The binder covers a stretch of β-strands and neighbouring loops on an M10 family metallopeptidase C-terminal domain-containing protein from Sphingomonas. This surface mixes aromatic and aliphatic side chains with charged ones. All structures and binding outcomes here are computed by a model, not measured.

Target sequence: MSLSSFGEASVGTYNGNHKSQTINASNKADSIFARGGDDTVYANGGDDQAWGGHGHDIVYGGGGNDTLRGGEGNNADEGNDALYGEAGNDTLIGERGNDFLDGGDGDDQLIGGEGDDTLVGGAGADNFAFYPGWGPAGNDRILDFTSGEDTLDLRVYQLSQADVVITSSGSDSLVAVDVNGDGLADFQITLVGASSPVWSDFLLV

Starting binder, a nanobody: QVQLVESGGGLVQPGRSLRLSCAASGYPFIFTYMAWYRQAPGKQRELVASIVRDTTINYADSVKGRFTISRDNGKNTVYLQMNSLKPEDTAVYYCNVNGNNYWGQGTQVTVSS

Folding the sequences together gives this model.
Amino acid sequence: MSLSSFGEASVGTYNGNHKSQTINASNKADSIFARGGDDTVYANGGDDQAWGGHGHDIVYGGGGNDTLRGGEGNNADEGNDALYGEAGNDTLIGERGNDFLDGGDGDDQLIGGEGDDTLVGGAGADNFAFYPGWGPAGNDRILDFTSGEDTLDLRVYQLSQADVVITSSGSDSLVAVDVNGDGLADFQITLVGASSPVWSDFLLV
Amino acid sequence: QVQLVESGGGLVQPGRSLRLSCAASGYPFIFTYMAWYRQAPGKQRELVASIVRDTTINYADSVKGRFTISRDNGKNTVYLQMNSLKPEDTAVYYCNVNGNNYWGQGTQVTVSS
Repeated sequence: MSLSSFGEASVGTYNGNHKSQTINASNKADSIFARGGDDTVYANGGDDQAWGGHGHDIVYGGGGNDTLRGGEGNNADEGNDALYGEAGNDTLIGERGNDFLDGGDGDDQLIGGEGDDTLVGGAGADNFAFYPGWGPAGNDRILDFTSGEDTLDLRVYQLSQADVVITSSGSDSLVAVDVNGDGLADFQITLVGASSPVWSDFLLV
Repeated sequence: QVQLVESGGGLVQPGRSLRLSCAASGYPFIFTYMAWYRQAPGKQRELVASIVRDTTINYADSVKGRFTISRDNGKNTVYLQMNSLKPEDTAVYYCNVNGNNYWGQGTQVTVSS
């Protein structure tokens, strides 16, 4: 597969095509639509918005407060999107698929979406949010959860502590969530290598 | 896809040291999280140590103070310095990157009189 890059970055809107591409945006606030193919996006500086689109995309936010999305309509993709916020307070949204999200430096918001996602908050106070909008959350893994600093955000479900069961599994902590009150967990969050989180780490309401 | 090559294992006496290495290549380009796991006969694979970039390090309680994880980002390589080895450290050691499900062949560490 041949990858290409655009030349000198420019301010504004960047539109890819249906082929695998490299898009290199400006150091100003940009909107980037990579579309089809397996794309690599460098949003660079500025507060950017980037959509990977269809295919297995890699998106780098760069500097600034960025919003990065894995894309749409990639339910049958075998590969996963990789979103790297880098510096700044970023919002990363995997959407559908089994995605890798790395917030980087700063206070980031990470939303895995549908599928089994792997999340790294990085430095700073990061918010791991779990929404039903893209289909069922799978078994997400957070590789660097820091109690007292990072947050597990379940507010959309309006839960009580009784709806959340925290257990240990080897060196991991498992967070099982019952969103419909039937006494059975609907999804699970694995905090890899982390001691048990405390209730102040959660936003339930 | 991701390829992982572990090395540095061997047969050693209790109290001795070994240094493991694992070269990682493939997709994605940045390996943010690197870790060592081990699996002893008849047991499940367990986390030994992990490192996020160069800053956030975690160790299993059984190895704290004896093992040191480090990495060389220029070579996409993670290391495990294992000091004061004990018979219970006997296992196949595996590296992991970014929490994925791809595993190499591992490297055998045997600590025995």

Residues are numbered sequentially along each chain, not by an antibody scheme. At the start, the binder's CDR1 loop lies over target Ile58, Tyr60, Tyr84, Asp102 and Leu143. CDR2 reaches target Asp102 and Gly193, while CDR3 meets target Phe100 and Arg141. Each design is compared with the parent sequence, meaning the best one so far.

## Design 1

What does D54G do in CDR2?

It is a predicted loss. Binder Asp54 has no steady contact with the target, yet with glycine the model cannot place the nanobody reliably. Contacts do not explain this, though glycine may loosen the loop.

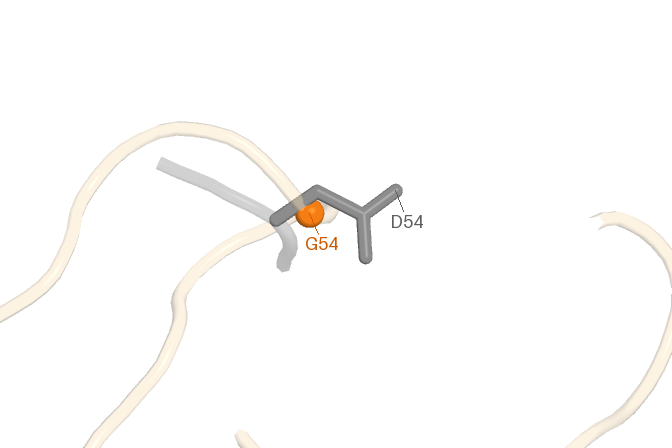
The D54G site, with no target residue near enough to draw; close-ups show old side chains in gray, new ones in orange and target residues in blue. In every panel, a dashed line is a polar contact in that particular model; some don't hold up in repeat predictions, and the text doesn't count them.

## Design 2

How does the neighbouring swap R53Y fare?

It is expected to hurt badly. Binder Arg53 forms a salt bridge with target Asp102, which neutral tyrosine cannot reproduce. The variant has no trustworthy binding position, suggesting that this charge pair helps anchor CDR2.

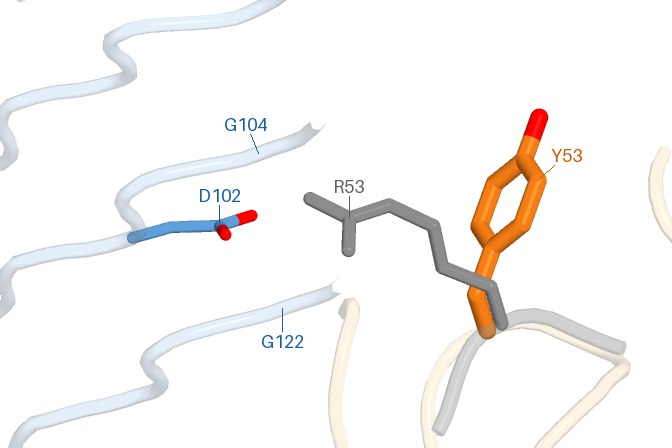
R53Y laid onto the parent's pose, with target Asp102, Gly104 and Gly122.

## Design 3

What follows from T56K, further along CDR2?

This is a predicted gain, and it becomes the parent sequence. Binder Thr56 has no lasting contact, whereas lysine forms salt bridges with target Asp144, Glu149 and Asp150. It also hydrogen-bonds to target Thr146 and the backbones of Gly122 and Asp144. A long, positive side chain appears well suited to this oxygen-rich loop. Nearby, binder Val52 now rests against target Val120 and Asp144.

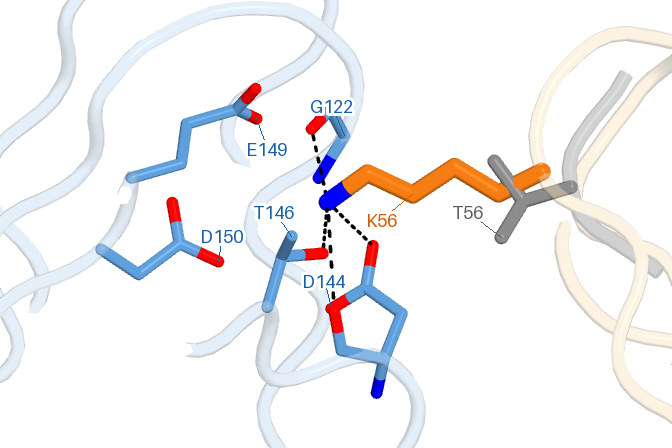
T56K with target Gly122, Asp144, Thr146, Glu149 and Asp150.

## Design 4

What happens when D54S in CDR2 accompanies N98F in CDR3?

The pair is predicted to be very harmful. Binder position 54 stays out of steady contact. Binder Asn98 sits against target Phe100, but phenylalanine gives up that contact and only grazes Thr118, Arg141 and Leu143. The ring may fit poorly, although either swap could be responsible.

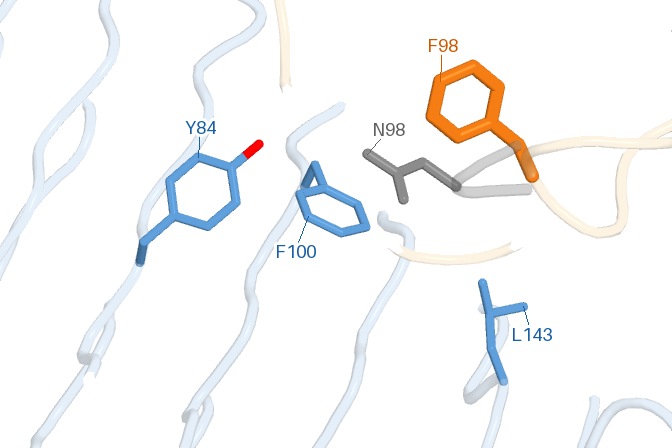
N98F with target Tyr84, Phe100 and Leu143.

## Design 5

How do F29A in CDR1 and G99L in CDR3 fare together?

They bring a large predicted loss. Binder Phe29 lies against target Ile58 and Ala82, while alanine touches Ile58 and Tyr84. Leu99 meets target Phe100 but lacks Gly99's backbone hydrogen bond to target Arg141, which binder Asn100 now leans on. Both the lost ring and the lost bond are plausible causes.

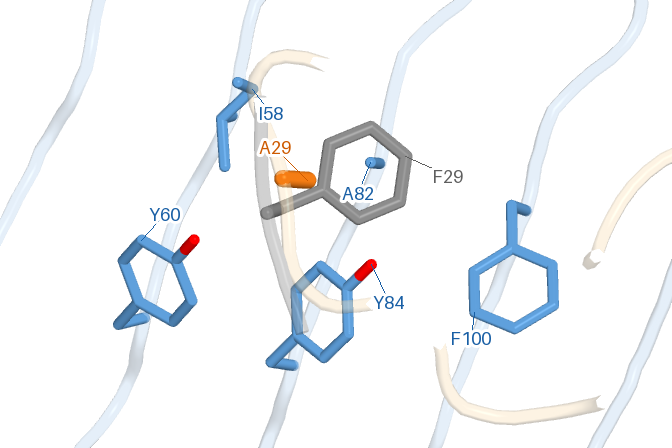
F29A with target Ile58, Tyr60, Ala82, Tyr84 and Phe100.

## Design 6

What about F29V with N98L?

This design is far inferior by the score. Binder Val29 only brushes target Ile58 and misses Ala82, both of which phenylalanine covers. Leu98 touches target Phe100 just as asparagine does. The thinner CDR1 packing may matter, but this design alone cannot separate the swaps.

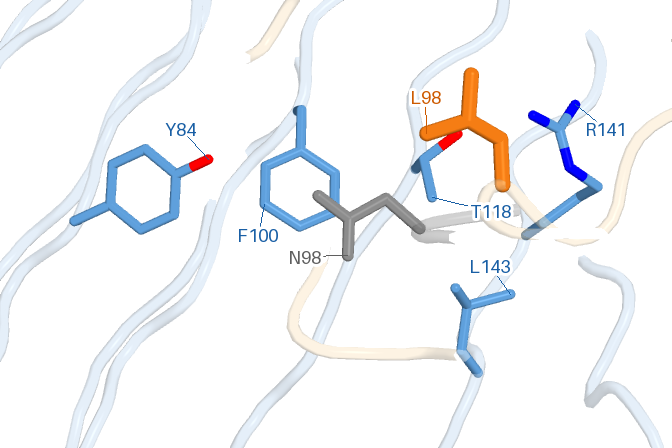
N98L with target Tyr84, Phe100, Thr118, Arg141 and Leu143.

## Design 7

What is the effect of Y33I in CDR1?

The swap is expected to hurt severely. Tyrosine and isoleucine both contact target Leu143, so the contacts leave the result unexplained. Perhaps the broad ring fills this space, or supports the binder's loops, in a way a branched chain cannot.

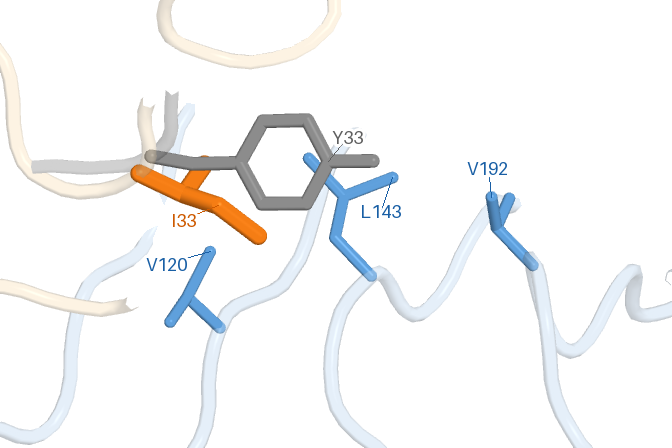
Y33I with target Val120, Leu143 and Val192.

## Design 8

What does T32V do next door?

It is predicted to be harmless, with no clear gain, so the parent sequence stays. Binder Thr32 nestles against target Phe100, Asp102 and Val120 and hydrogen-bonds to Asp102. Similarly sized valine loses that bond and touches Tyr84, Phe100 and Asp102. The bond seems dispensable, or the new packing offsets its loss.

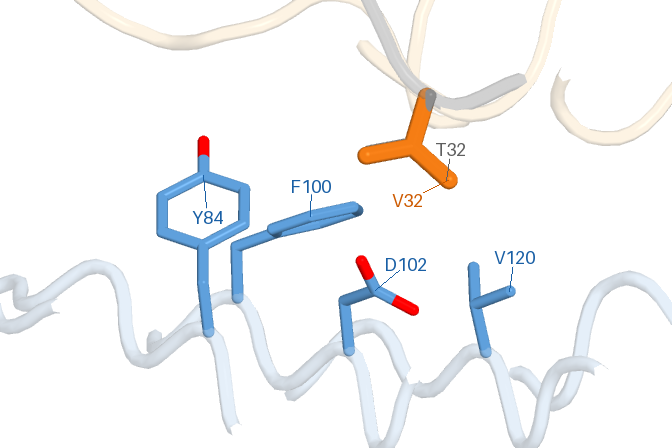
T32V with target Tyr84, Phe100, Asp102 and Val120.

## Design 9

How does F29S change things?

The result is a predicted loss. Serine trades the ring's contacts with target Ile58 and Ala82 for a hydrogen bond to Tyr60, and the nanobody shifts. Binder Tyr27 gains contacts with target Ile58 and Tyr84, including a hydrogen bond to the latter. However, binder Val52 leaves target Val120 and Asp144, and Lys56 loses its bond to target Gly122. The ring may help hold the whole binder in place.

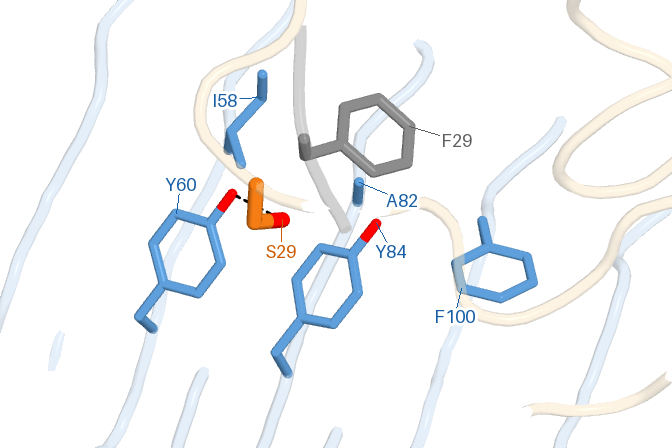
F29S with target Ile58, Tyr60, Ala82, Tyr84 and Phe100.

## Design 10

And F29V on its own?

It is inferior by the score. Valine loses target Ile58 and Ala82 and merely skims Tyr84, while binder Val52 slips off target Val120. Hydrophobicity without phenylalanine's reach is apparently insufficient. Design 6 has the same parent and fares worse still, suggesting that N98L adds harm there.

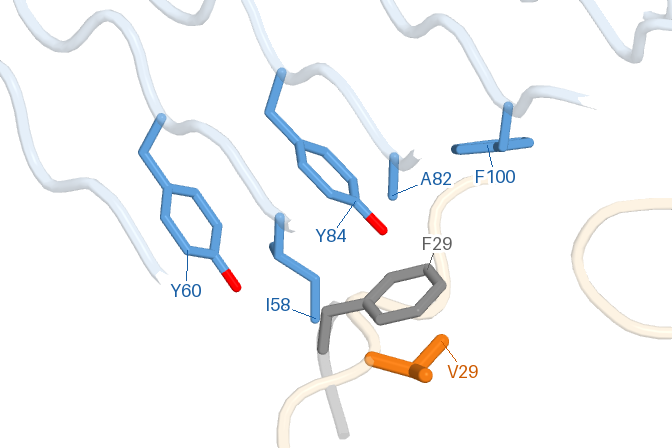
F29V with target Ile58, Tyr60, Ala82, Tyr84 and Phe100.

## Design 11

What comes of V52F in CDR2?

A large loss is predicted. Binder Val52 fits against target Val120 and Asp144, but with phenylalanine the model finds no convincing complex. The gap is probably too tight for a ring.

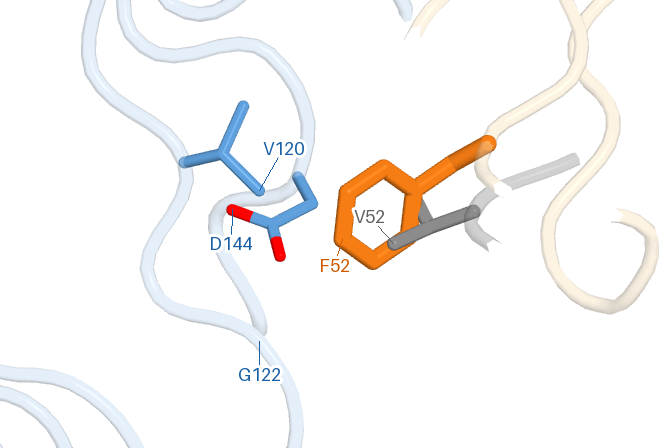
V52F with target Val120, Gly122 and Asp144.

## Design 12

How does T32S fare in CDR1?

It is predicted to be helpful and joins T56K in the parent sequence. Serine keeps threonine's hydrogen bond to target Asp102 and its packing against Phe100 and Asp102, but no longer touches Val120. No new contact explains the gain. Shedding a methyl group, which both threonine and valine carry, may relieve crowding.

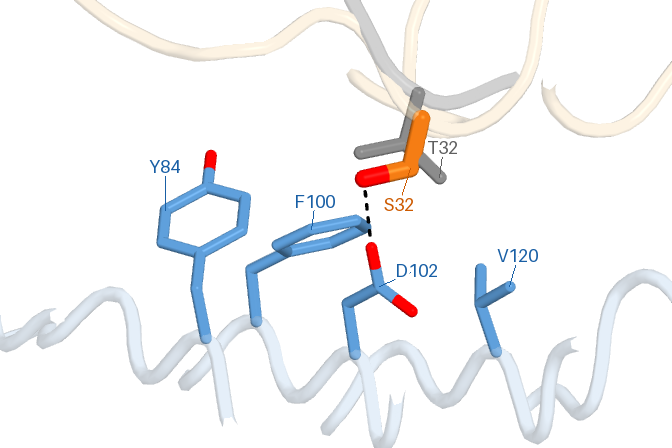
T32S with target Tyr84, Phe100, Asp102 and Val120.

## Design 13

What do Y27D and I30R do together in CDR1?

The pair is superior by the score, and both swaps enter the parent sequence. Binder Asp27 gives up tyrosine's contact with target Ile58. Arg30 retains isoleucine's packing on target Tyr60 and Tyr84 and its backbone hydrogen bond to Tyr84, and adds a salt bridge to Glu86. Arginine can lie along rings while presenting a charged tip, which may explain the gain, but neither swap is tested alone.

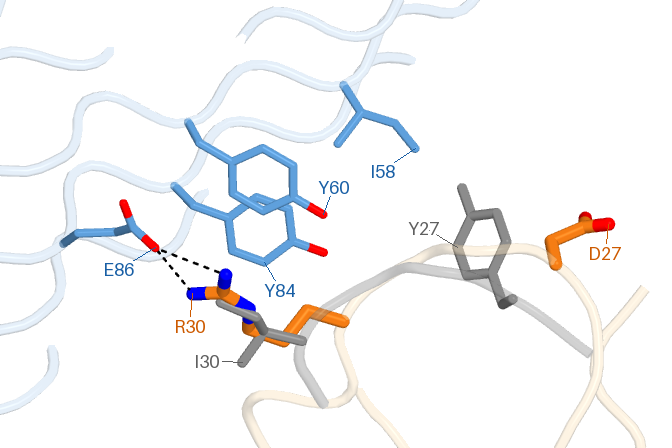
I30R and Y27D with target Ile58, Tyr60, Tyr84 and Glu86.

## Design 14

What follows from P28G with S32K in the same loop?

Together they are expected to hurt greatly. In the parent sequence, binder Pro28 touches target Ile58, and Ser32 sits against target Phe100 and hydrogen-bonds to Asp102. The variant cannot be positioned with confidence. Glycine may slacken the loop, or lysine may be too long for the site despite its complementary charge.

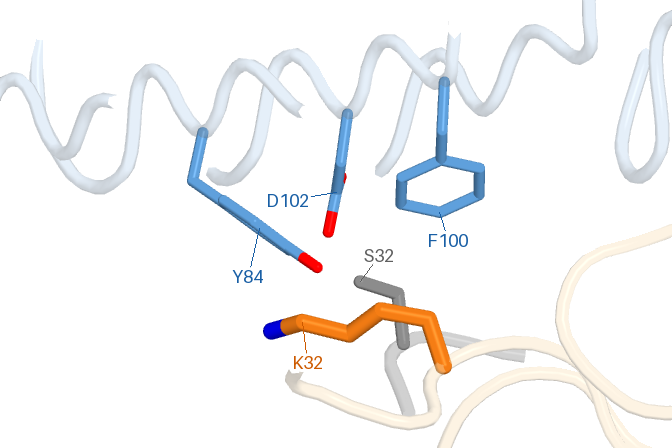
S32K with target Tyr84, Phe100 and Asp102.

## Design 15

How do R30K in CDR1 and N98M in CDR3 fare?

They are predicted to be very harmful. Lys30 preserves arginine's contacts with target Tyr60, Tyr84 and Glu86, and Met98 still touches target Phe100. Elsewhere, binder Pro28 gains a backbone hydrogen bond to target Tyr60, while Ser32 loses its packing against target Phe100 and Asp102. That disturbance may contribute, but it cannot be assigned to either swap.

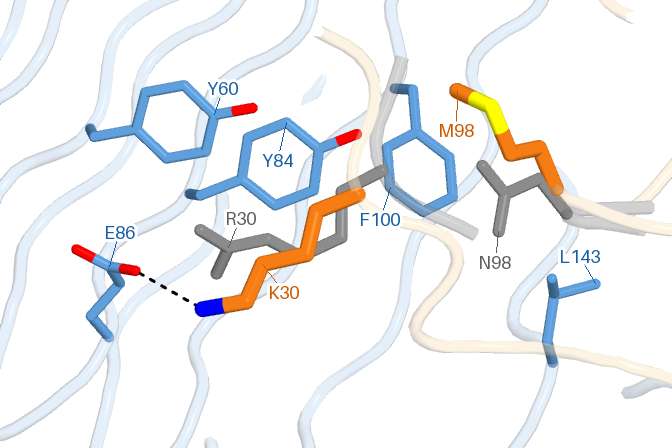
R30K and N98M with target Tyr60, Tyr84, Glu86, Phe100 and Leu143.

## What this target wants

The best design overall is Design 13, carrying Y27D, I30R, T32S and T56K. It is far superior to the start by the score, and its interface is predicted with confidence.

Final sequence: QVQLVESGGGLVQPGRSLRLSCAASGDPFRFSYMAWYRQAPGKQRELVASIVRDTKINYADSVKGRFTISRDNGKNTVYLQMNSLKPEDTAVYYCNVNGNNYWGQGTQVTVSS

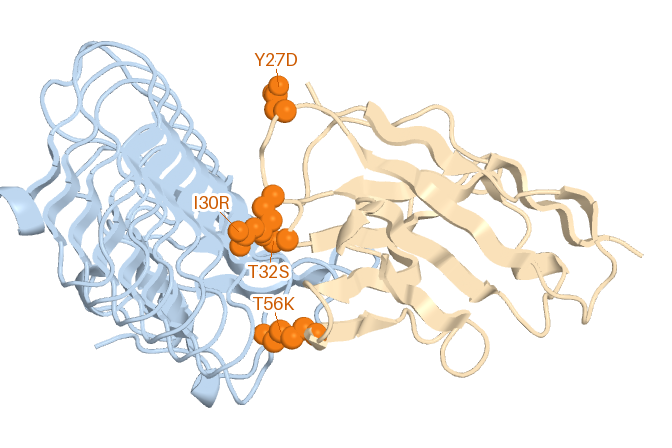
The final complex, with the target in pale blue, the binder in pale orange and side chains that differ from the start as orange spheres.

The predictions favor positive binder side chains that reach the target's acidic groups: Lys56 at Asp144, Glu149 and Asp150, and Arg53 at Asp102. Arg30 at Glu86 fits this pattern, though its benefit is seen only alongside Asp27.

They also favor matching size to space. That means aromatic Phe29 over target Ile58 and Ala82, aromatic Tyr33 on target Leu143, compact Val52 against target Val120, and small Ser32 beside target Phe100 and Asp102. Binder Pro28 on target Ile58, Asn58 bonded to target Gly193, Asn98 on target Phe100 and Gly99 bonded to target Arg141 complete the interface.

The predictions argue against shrinking the binder's rings at 29 and 33, removing the charge at 53, or putting a ring at 52 or glycine at 54. Larger hydrophobic residues at 98 or 99, glycine at 28 and lysine at 30 or 32 also look risky, although each appears only with another swap.